Editing a nanobody against a Bacillota carrier domain-containing protein

The target, a carrier domain-containing protein from Bacillota: MLEKLKKIVIKHARKKVTENELTENTDLVKDLCYESINVVQLMADFEANFDFVFEDDEIDFDVICNFGKLSKFVQMKVEANATKQ

The starting nanobody binder, numbered sequentially along its chain: EVQLQASGGGLVQPGGSLRLSCAASGIISRIRLMSWYRQAPGKQREVVATILSSGKTYYQDSVEGRFTISRDMAKNTVYLQMNSLKPEDTAVYFCNARLRGRGGKEYWGQGTQVTVSS

Computed backbone of the complex, before any changes:
């Protein structure tokens, strides 16, 4: 899961970065030059690659733009869907 | 499958305007969003405008206020109106569509060249 999540984050970054440069404290805006449009593309790619969809009220820029928080959020959404069956 | 046909590129002077068109066909009812990307020589392809199926729009900061993405639902066509063009807008522009749902595929149109000469 983490490796695929890193590849998607890098795919939408506005500069070249490697997976090794992504850390818990990486800021997608400051470190990867994300803008709101890149966040939208990132979220659509997550929906295509993971078993969940973003609800309108789940769009939280502070969570999505911090790599550690984003990783935790995605993990929690995937786990919540697995429990819901 | 979705087929995308982009058109409308050309050569313009700084300050000029162009309108790009992207006609979609195939399974268009499942489109989650459509976007315009651009790629200048030696640079990475970058998204500049996106329109969601809900109609909500997003823009790269460098083009916001100058570019407008819109949709004609009767023609299944997305447009990019580019005003106040600058030399740094010179690039090949690509239209993109993404289908909704898990495993949703991404589709690309052919590039159309936009050149803004100083």
């Amino acid at each position: 899961m983490l490796e695929k999540l890193k590849k998607i984050v890098i795919k939408h970054a506005r500069k070249k970065v490697t997976e090794n440069e992504l850390t818990e404290n990486t800021d997608l805006v400051k470190d990867l030059c994300y803008e709101s449009i890149n966040v939208v593309q990132l979220m659509a790619d997550f929906e295509a690659n993971f078993d969940f969809v973003f609800e309108d009220d789940e769009i939280d820029f502070d969570v999505i733009c911090n790599f550690g928080k984003l990783s935790k959020f995605v993990q929690m959404k995937v786990e919540a869907n697995a429990t819901k069956q | 499958e979705v087929q995308l046909q982009a058109s409308g590129g050309g050569l313009v002077q700084p300050g000029g305007s162009l309108r790009l068109s992207c006609a979609a066909s195939g399974i268009i009812s499942r489109i989650r969003l459509m976007s315009w990307y651009r790629q200048a020589p030696g640079k990475q392809r970058e998204v500049v405008a996106t329109i969601l199926s809900s109609g909500k729009t997003y823009y790269q900061d460098s083009v916001e206020g100058r570019f407008t993405i819109s949709r004609d639902m009767a023609k299944n066509t997305v447009y990019l109106q580019m005003n106040s063009l600058k030399p740094e807008d010179t690039a090949v522009y690509f239209c993109n569509a993404r289908l909704r749902g898990r495993g949703g595929k991404e589709y690309w149109g052919q590039g159309t060249q936009v050149t803004v000469s100083s």

All structures and outcomes here are computed, not measured.

1. Q: Should the design with Lys56 to Arg in CDR2 and Arg98 to Gln in CDR3 bind worse than its parent, the best design so far? A: No, it is predicted to bind about the same. Position 56 makes no lasting contact either way. Gln98 stays against target Ala44, trades a salt bridge with Asp45 for a hydrogen bond, and removes a positive charge near Lys11. Binder Arg32 also gains contacts. These shifts may balance, and the starting design remains the parent.

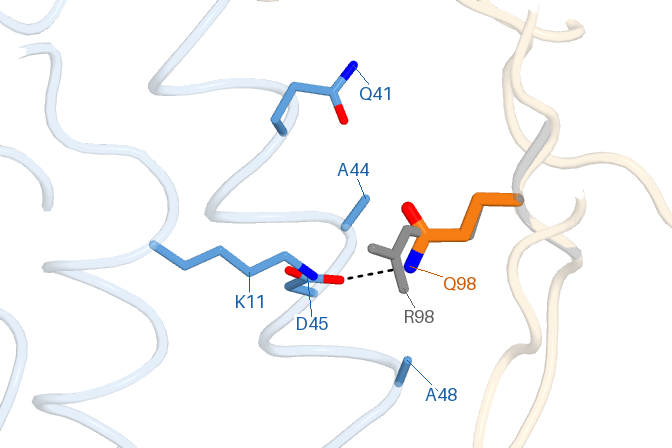
Arg98 to Gln near Lys11, Gln41, Ala44, Asp45 and Ala48, with the old side chain gray, the new one orange and target residues blue. Each close-up shows one of several predicted models, with close polar atoms joined by dashes; the text counts only contacts that most of the models share.

2. Q: Does the design with Arg32 to Ser in CDR1 and Thr50 to Asn in CDR2 lose affinity? A: Yes, a loss is predicted. Asn50 keeps threonine's contacts with target Ile37 and Gln41 and adds a backbone hydrogen bond to Ile37, but short, neutral Ser32 gives up the salt bridge to target Glu47. That seems the likelier cost, though neither edit is tested alone. Both are dropped.

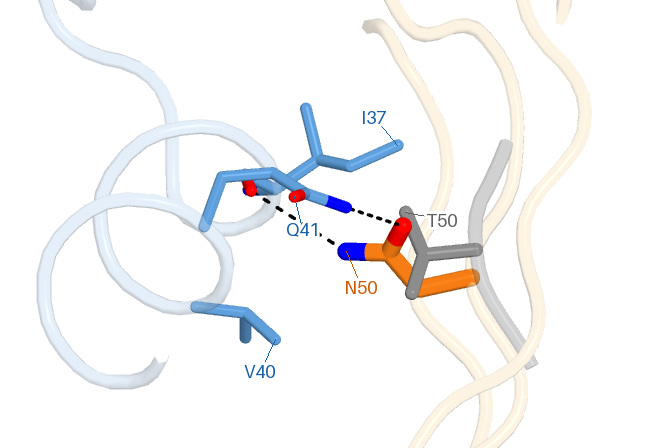
Thr50 to Asn near target Ile37, Val40 and Gln41.

3. Q: Does Ser53 to Asn in CDR2 give the target a stronger partner? A: No, an equivalent one is predicted. Neither polar side chain engages the target steadily, so the parent stays.

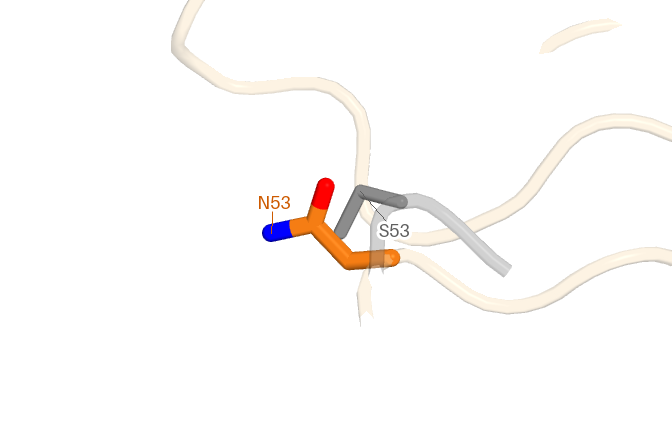
Ser53 to Asn, with no target residue close enough to draw.

4. Q: What happens to binding with Tyr59 to His in CDR2? A: It is expected to stay put. Tyrosine only grazes target Ser36 and Ile37, and histidine grazes Ile37, so little seems at stake. Tyr59 stays.

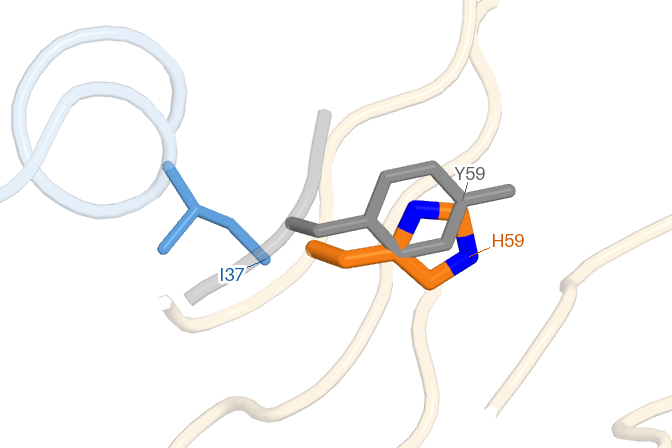
Tyr59 to His near target Ile37.

5. Q: Should the design with Tyr58 to Phe in CDR2 and Glu106 to Gln in CDR3 bind worse? A: No, it is modelled as about the same. Phe58 still covers target Ile37 and Val40, suggesting that the hydroxyl is dispensable. Gln106 loses the salt bridge to target Lys11, but binder Arg98 also stops crowding that like charge, which may compensate. Neither edit is kept.

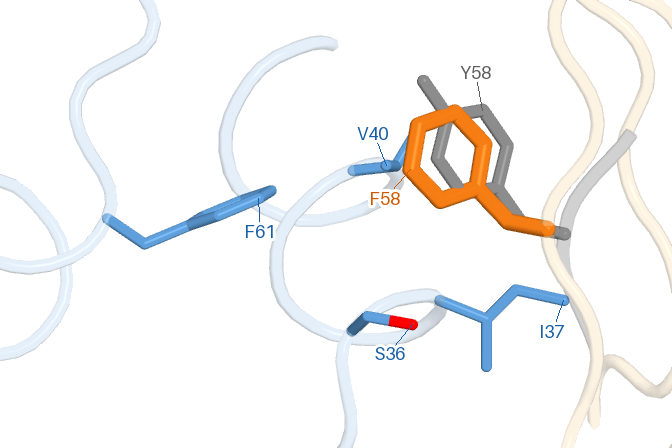
Tyr58 to Phe near target Ser36, Ile37, Val40 and Phe61.

6. Q: Does Gly103 to Glu in CDR3 cost affinity? A: No, predicted affinity is preserved. A backbone-to-backbone hydrogen bond with target Ala48 gives way to a glancing contact, so that bond appears expendable. The parent is unchanged.

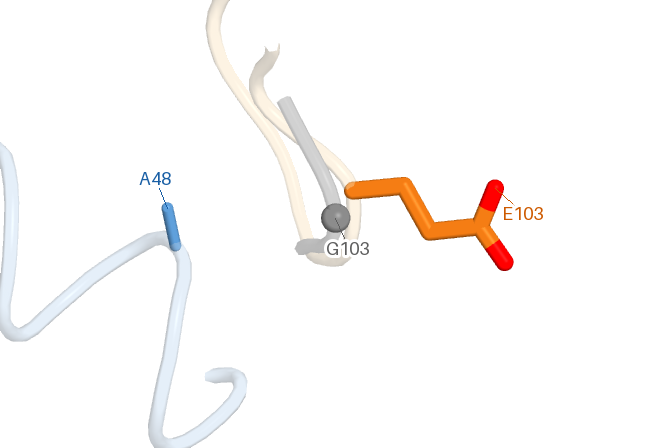
Gly103 to Glu near target Ala48.

7. Q: Do Arg98 to Leu and Arg102 to His, both in CDR3, give the target a stronger partner? A: Yes, a stronger one is predicted. Leu98 forfeits the salt bridge to target Asp45 but sets a nonpolar side chain against Ala44, with no charge to repel Lys11. His102 leaves target Asp51 and only brushes Ala48. Leucine may suit the exposed helical alanine, but the credit cannot be divided. Both edits carry forward in the new parent.

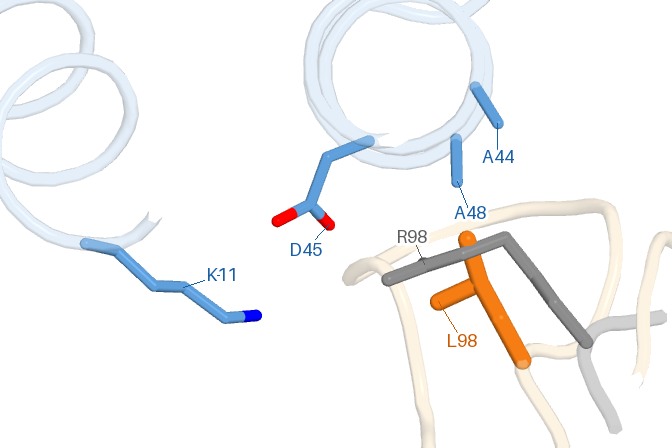
Arg98 to Leu near target Lys11, Ala44, Asp45 and Ala48.

8. Q: What happens to binding with Leu98 to Asp? A: It is predicted to go down. The nonpolar contact with target Ala44 disappears, and a negative charge arrives beside target Asp45. Both probably hurt, and Leu98 stays.

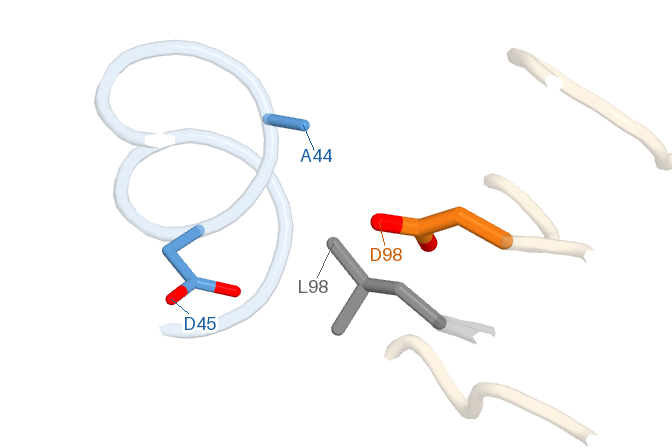
Leu98 to Asp near target Ala44 and Asp45.

9. Q: Should the design with Leu98 to Ser and Gly104 to Leu in CDR3 bind worse? A: Yes, worse binding is predicted. Ser98 no longer holds onto target Ala44. Gly104 lies lightly against target Asp45, Ala48 and Asn49, whereas Leu104 makes no steady contact, and binder Gly103 loses its bond to Ala48. Either edit could be responsible, and both are dropped.

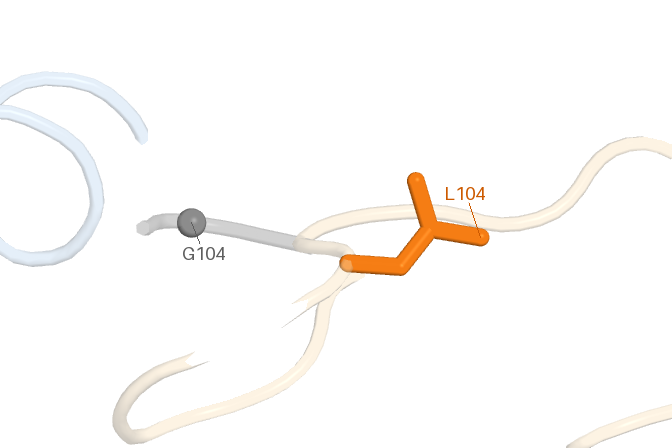
Gly104 to Leu, with the old binder laid onto the new pose and no target residue close enough to draw.

10. Q: Does the design with Leu33 to Thr in CDR1 and Gly101 to Tyr in CDR3 lose affinity? A: Yes, computed affinity falls. Leu33 rests against target Ala44, which the smaller threonine hardly reaches. Tyr101 merely skims target Ala48, where glycine skims Ala48 and Asp51. Thinner cover over Ala44 is a plausible cause, though the loop may also miss its glycine. The parent stays.

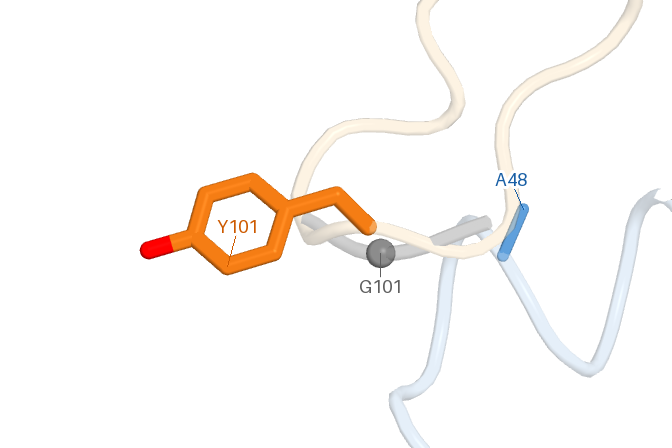
Gly101 to Tyr near target Ala48.

11. Q: Do Tyr58 to Gly and Leu98 to Trp give the target a stronger partner? A: No, a far weaker one is predicted. The complex cannot be placed reliably, so there are no new contacts to read. Glycine removes the ring that covers target Ile37 and Val40, and tryptophan may be too bulky beside Ala44, but their shares are unknown. Both are dropped.

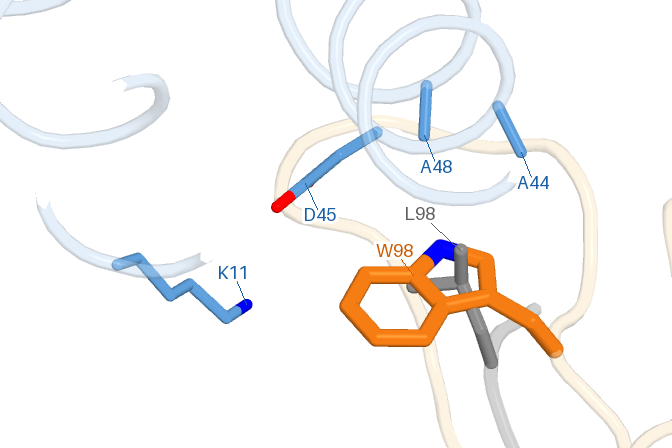
Leu98 to Trp with target Lys11, Ala44, Asp45 and Ala48.

12. Q: What happens to binding with Tyr59 to Gly and Gly104 to Tyr? A: It is expected to go down. Position 59 still grazes target Ile37, while Tyr104 finds no lasting contact and binder Gly103 again loses its bond to Ala48. Suspicion falls on position 104, although glycine at 59 could also loosen the backbone. Neither is kept.

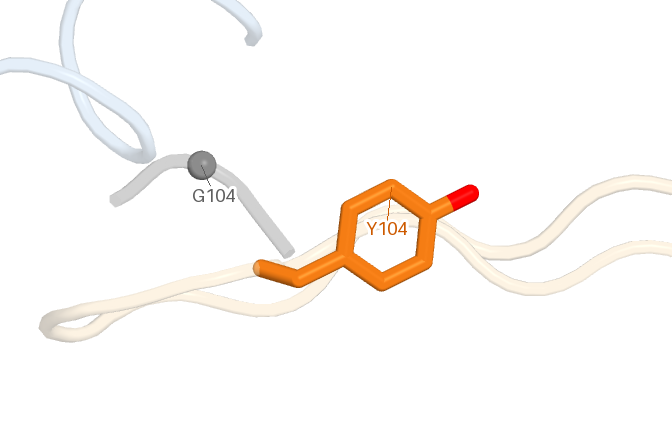
Gly104 to Tyr, with the old binder laid onto the new pose and no target residue close enough to draw.

13. Q: Should the design with Leu52 to Phe in CDR2 and Gly104 to Glu bind worse? A: Yes, it is modelled as worse. Phe52 meets target Val40 just as leucine does. Glu104 loses glycine's light contacts, and the hydrogen bond to target Ala48 passes from binder Gly103 to Lys105. This suggests an unhelpful loop shift, without clearing Phe52. The parent stays.

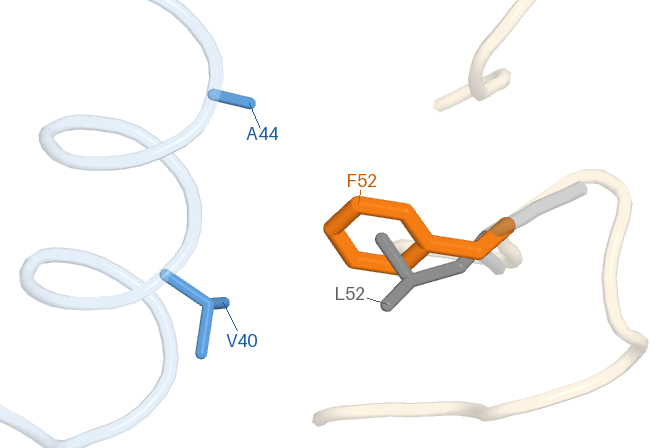
Leu52 to Phe near target Val40 and Ala44.

14. Q: Does the design with Arg32 to His and Leu98 to Ile lose affinity? A: Yes, a loss is predicted. His32 touches target Ala44 but reduces the Glu47 salt bridge to a hydrogen bond. Ile98, branched nearer its backbone than leucine, only skirts target Gln41, Ala44 and Asp45. Binder Glu106 also comes near the like-charged Asp45. Any of these could contribute, and both edits are dropped.

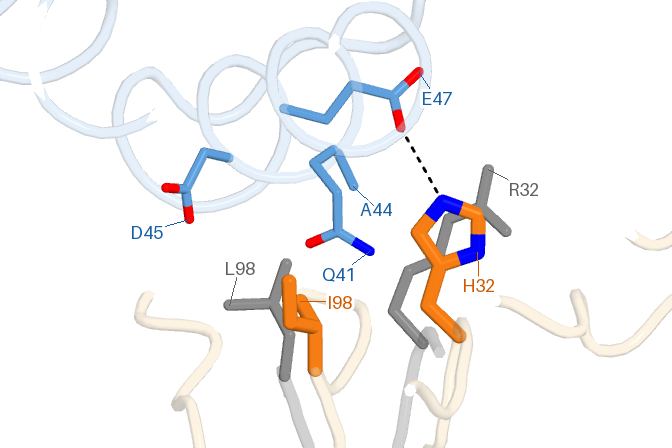
Arg32 to His and Leu98 to Ile near target Gln41, Ala44, Asp45 and Glu47.

15. Q: Does Ser35 to Tyr in CDR1 give the target a stronger partner? A: No, an equivalent one is expected. The ring leans against target Gln41 in place of serine's hydrogen bond. Binder Thr50 also loses its bond to Gln41, while Tyr58 gains contact with target Ser36. Packing apparently offsets the lost bonds, and Ser35 stays.

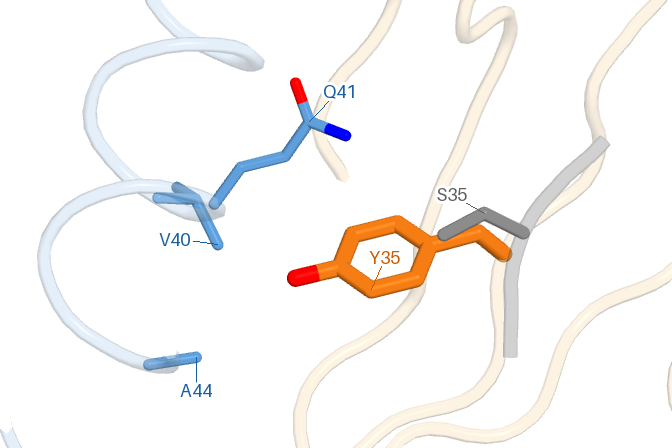
Ser35 to Tyr near target Val40, Gln41 and Ala44.

16. Q: What happens to binding with Gly104 to Arg? A: It is predicted to go down. Arg104 makes no steady contact, and binder Lys105 settles against target Ala48 as Gly103 loses its bond there. This edit stands alone, and nonpolar, aromatic and acidic replacements also appear in losing designs. Glycine probably lets the loop lie close to the target helix, and it stays.

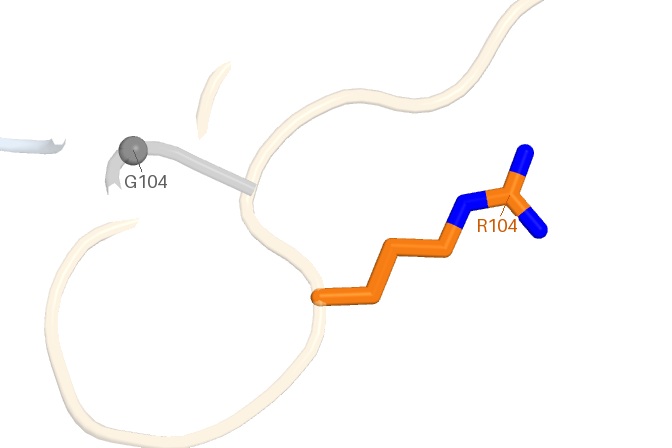
Gly104 to Arg, with the old binder laid onto the new pose and no target residue close enough to draw.

17. Q: Should the design with Tyr59 to Val bind worse? A: No, it is predicted to bind about the same. Valine still brushes target Ile37. Binder Gly103 loses its bond to Ala48 here too, so that loss alone is unlikely to explain the results at position 104. The parent is unchanged.

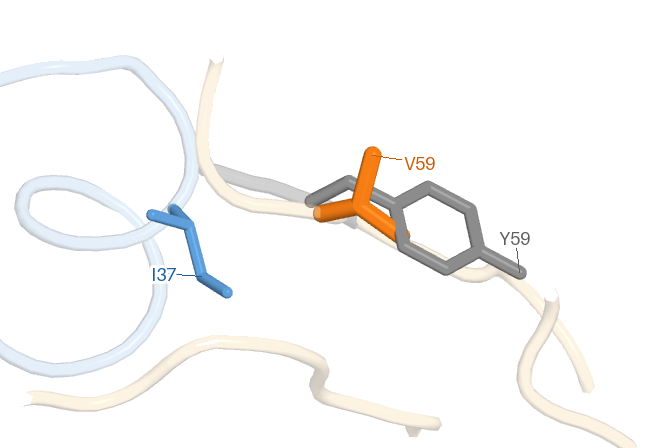
Tyr59 to Val near target Ile37.

18. Q: Does Glu106 to Trp cost affinity? A: No, a gain is predicted. The salt bridge to target Lys11 goes, but the broad indole ring lies against Lys11, His12, Gln41 and Asp45 and hydrogen-bonds to Asp45. Binder Leu98 also reaches target Ala48. Since glutamine here brings no gain in design 5, the added surface and bond probably matter more than removing the charge. This edit is kept.

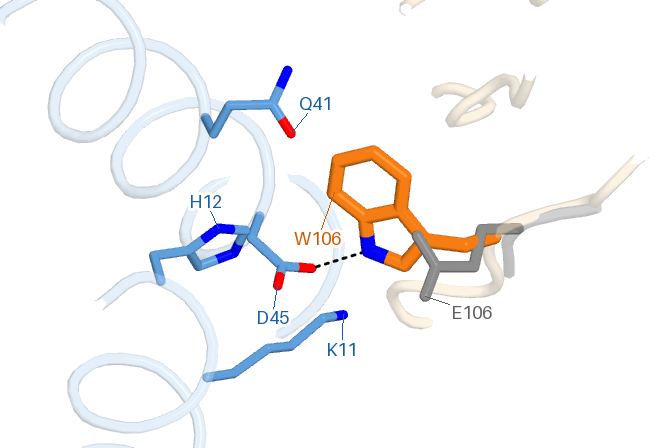
Glu106 to Trp near target Lys11, His12, Gln41 and Asp45.

The best design combines Arg98 to Leu, Arg102 to His and Glu106 to Trp. It is predicted to bind better than the start, with moderate confidence in the modelled interface.

Final sequence: EVQLQASGGGLVQPGGSLRLSCAASGIISRIRLMSWYRQAPGKQREVVATILSSGKTYYQDSVEGRFTISRDMAKNTVYLQMNSLKPEDTAVYFCNALLRGHGGKWYWGQGTQVTVSS

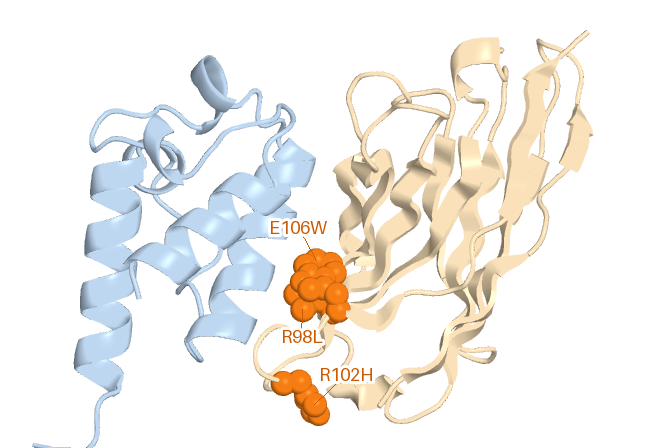
The final complex, with the target pale blue, the binder pale orange and side chains that differ from the start as orange spheres.

The predictions favor a binder that covers the target's helical face from Ile37 to Ala48 with nonpolar side chains. Binder Val47, Thr50, Leu52 and an aromatic ring at 58 cover target Ile37 and Val40, while Leu98 meets Ala44 and Ala48. At 106, they favor a large ring that bridges target Lys11, His12, Gln41 and Asp45 and can donate a hydrogen bond.

Polar contacts complete the interface. Binder Arg32 pairs with target Glu47, and Ser35, Tyr37 and Thr50 hydrogen-bond to target Gln41, though tyrosine is tolerated at 35. Framework Gln44 and Asp61 meet target Lys16 and Glu35, but go untested. Position 104 favors glycine, whose backbone bonds to target Ala48 in the final design, while 53, 59 and 103 each accept substitutions.

The predictions argue against an acid at 98 or a side chain at 104. Less directly, since these edits come in pairs, they discourage losing Arg32, shrinking Leu33, removing the ring at 58, or putting serine, isoleucine or tryptophan in place of Leu98.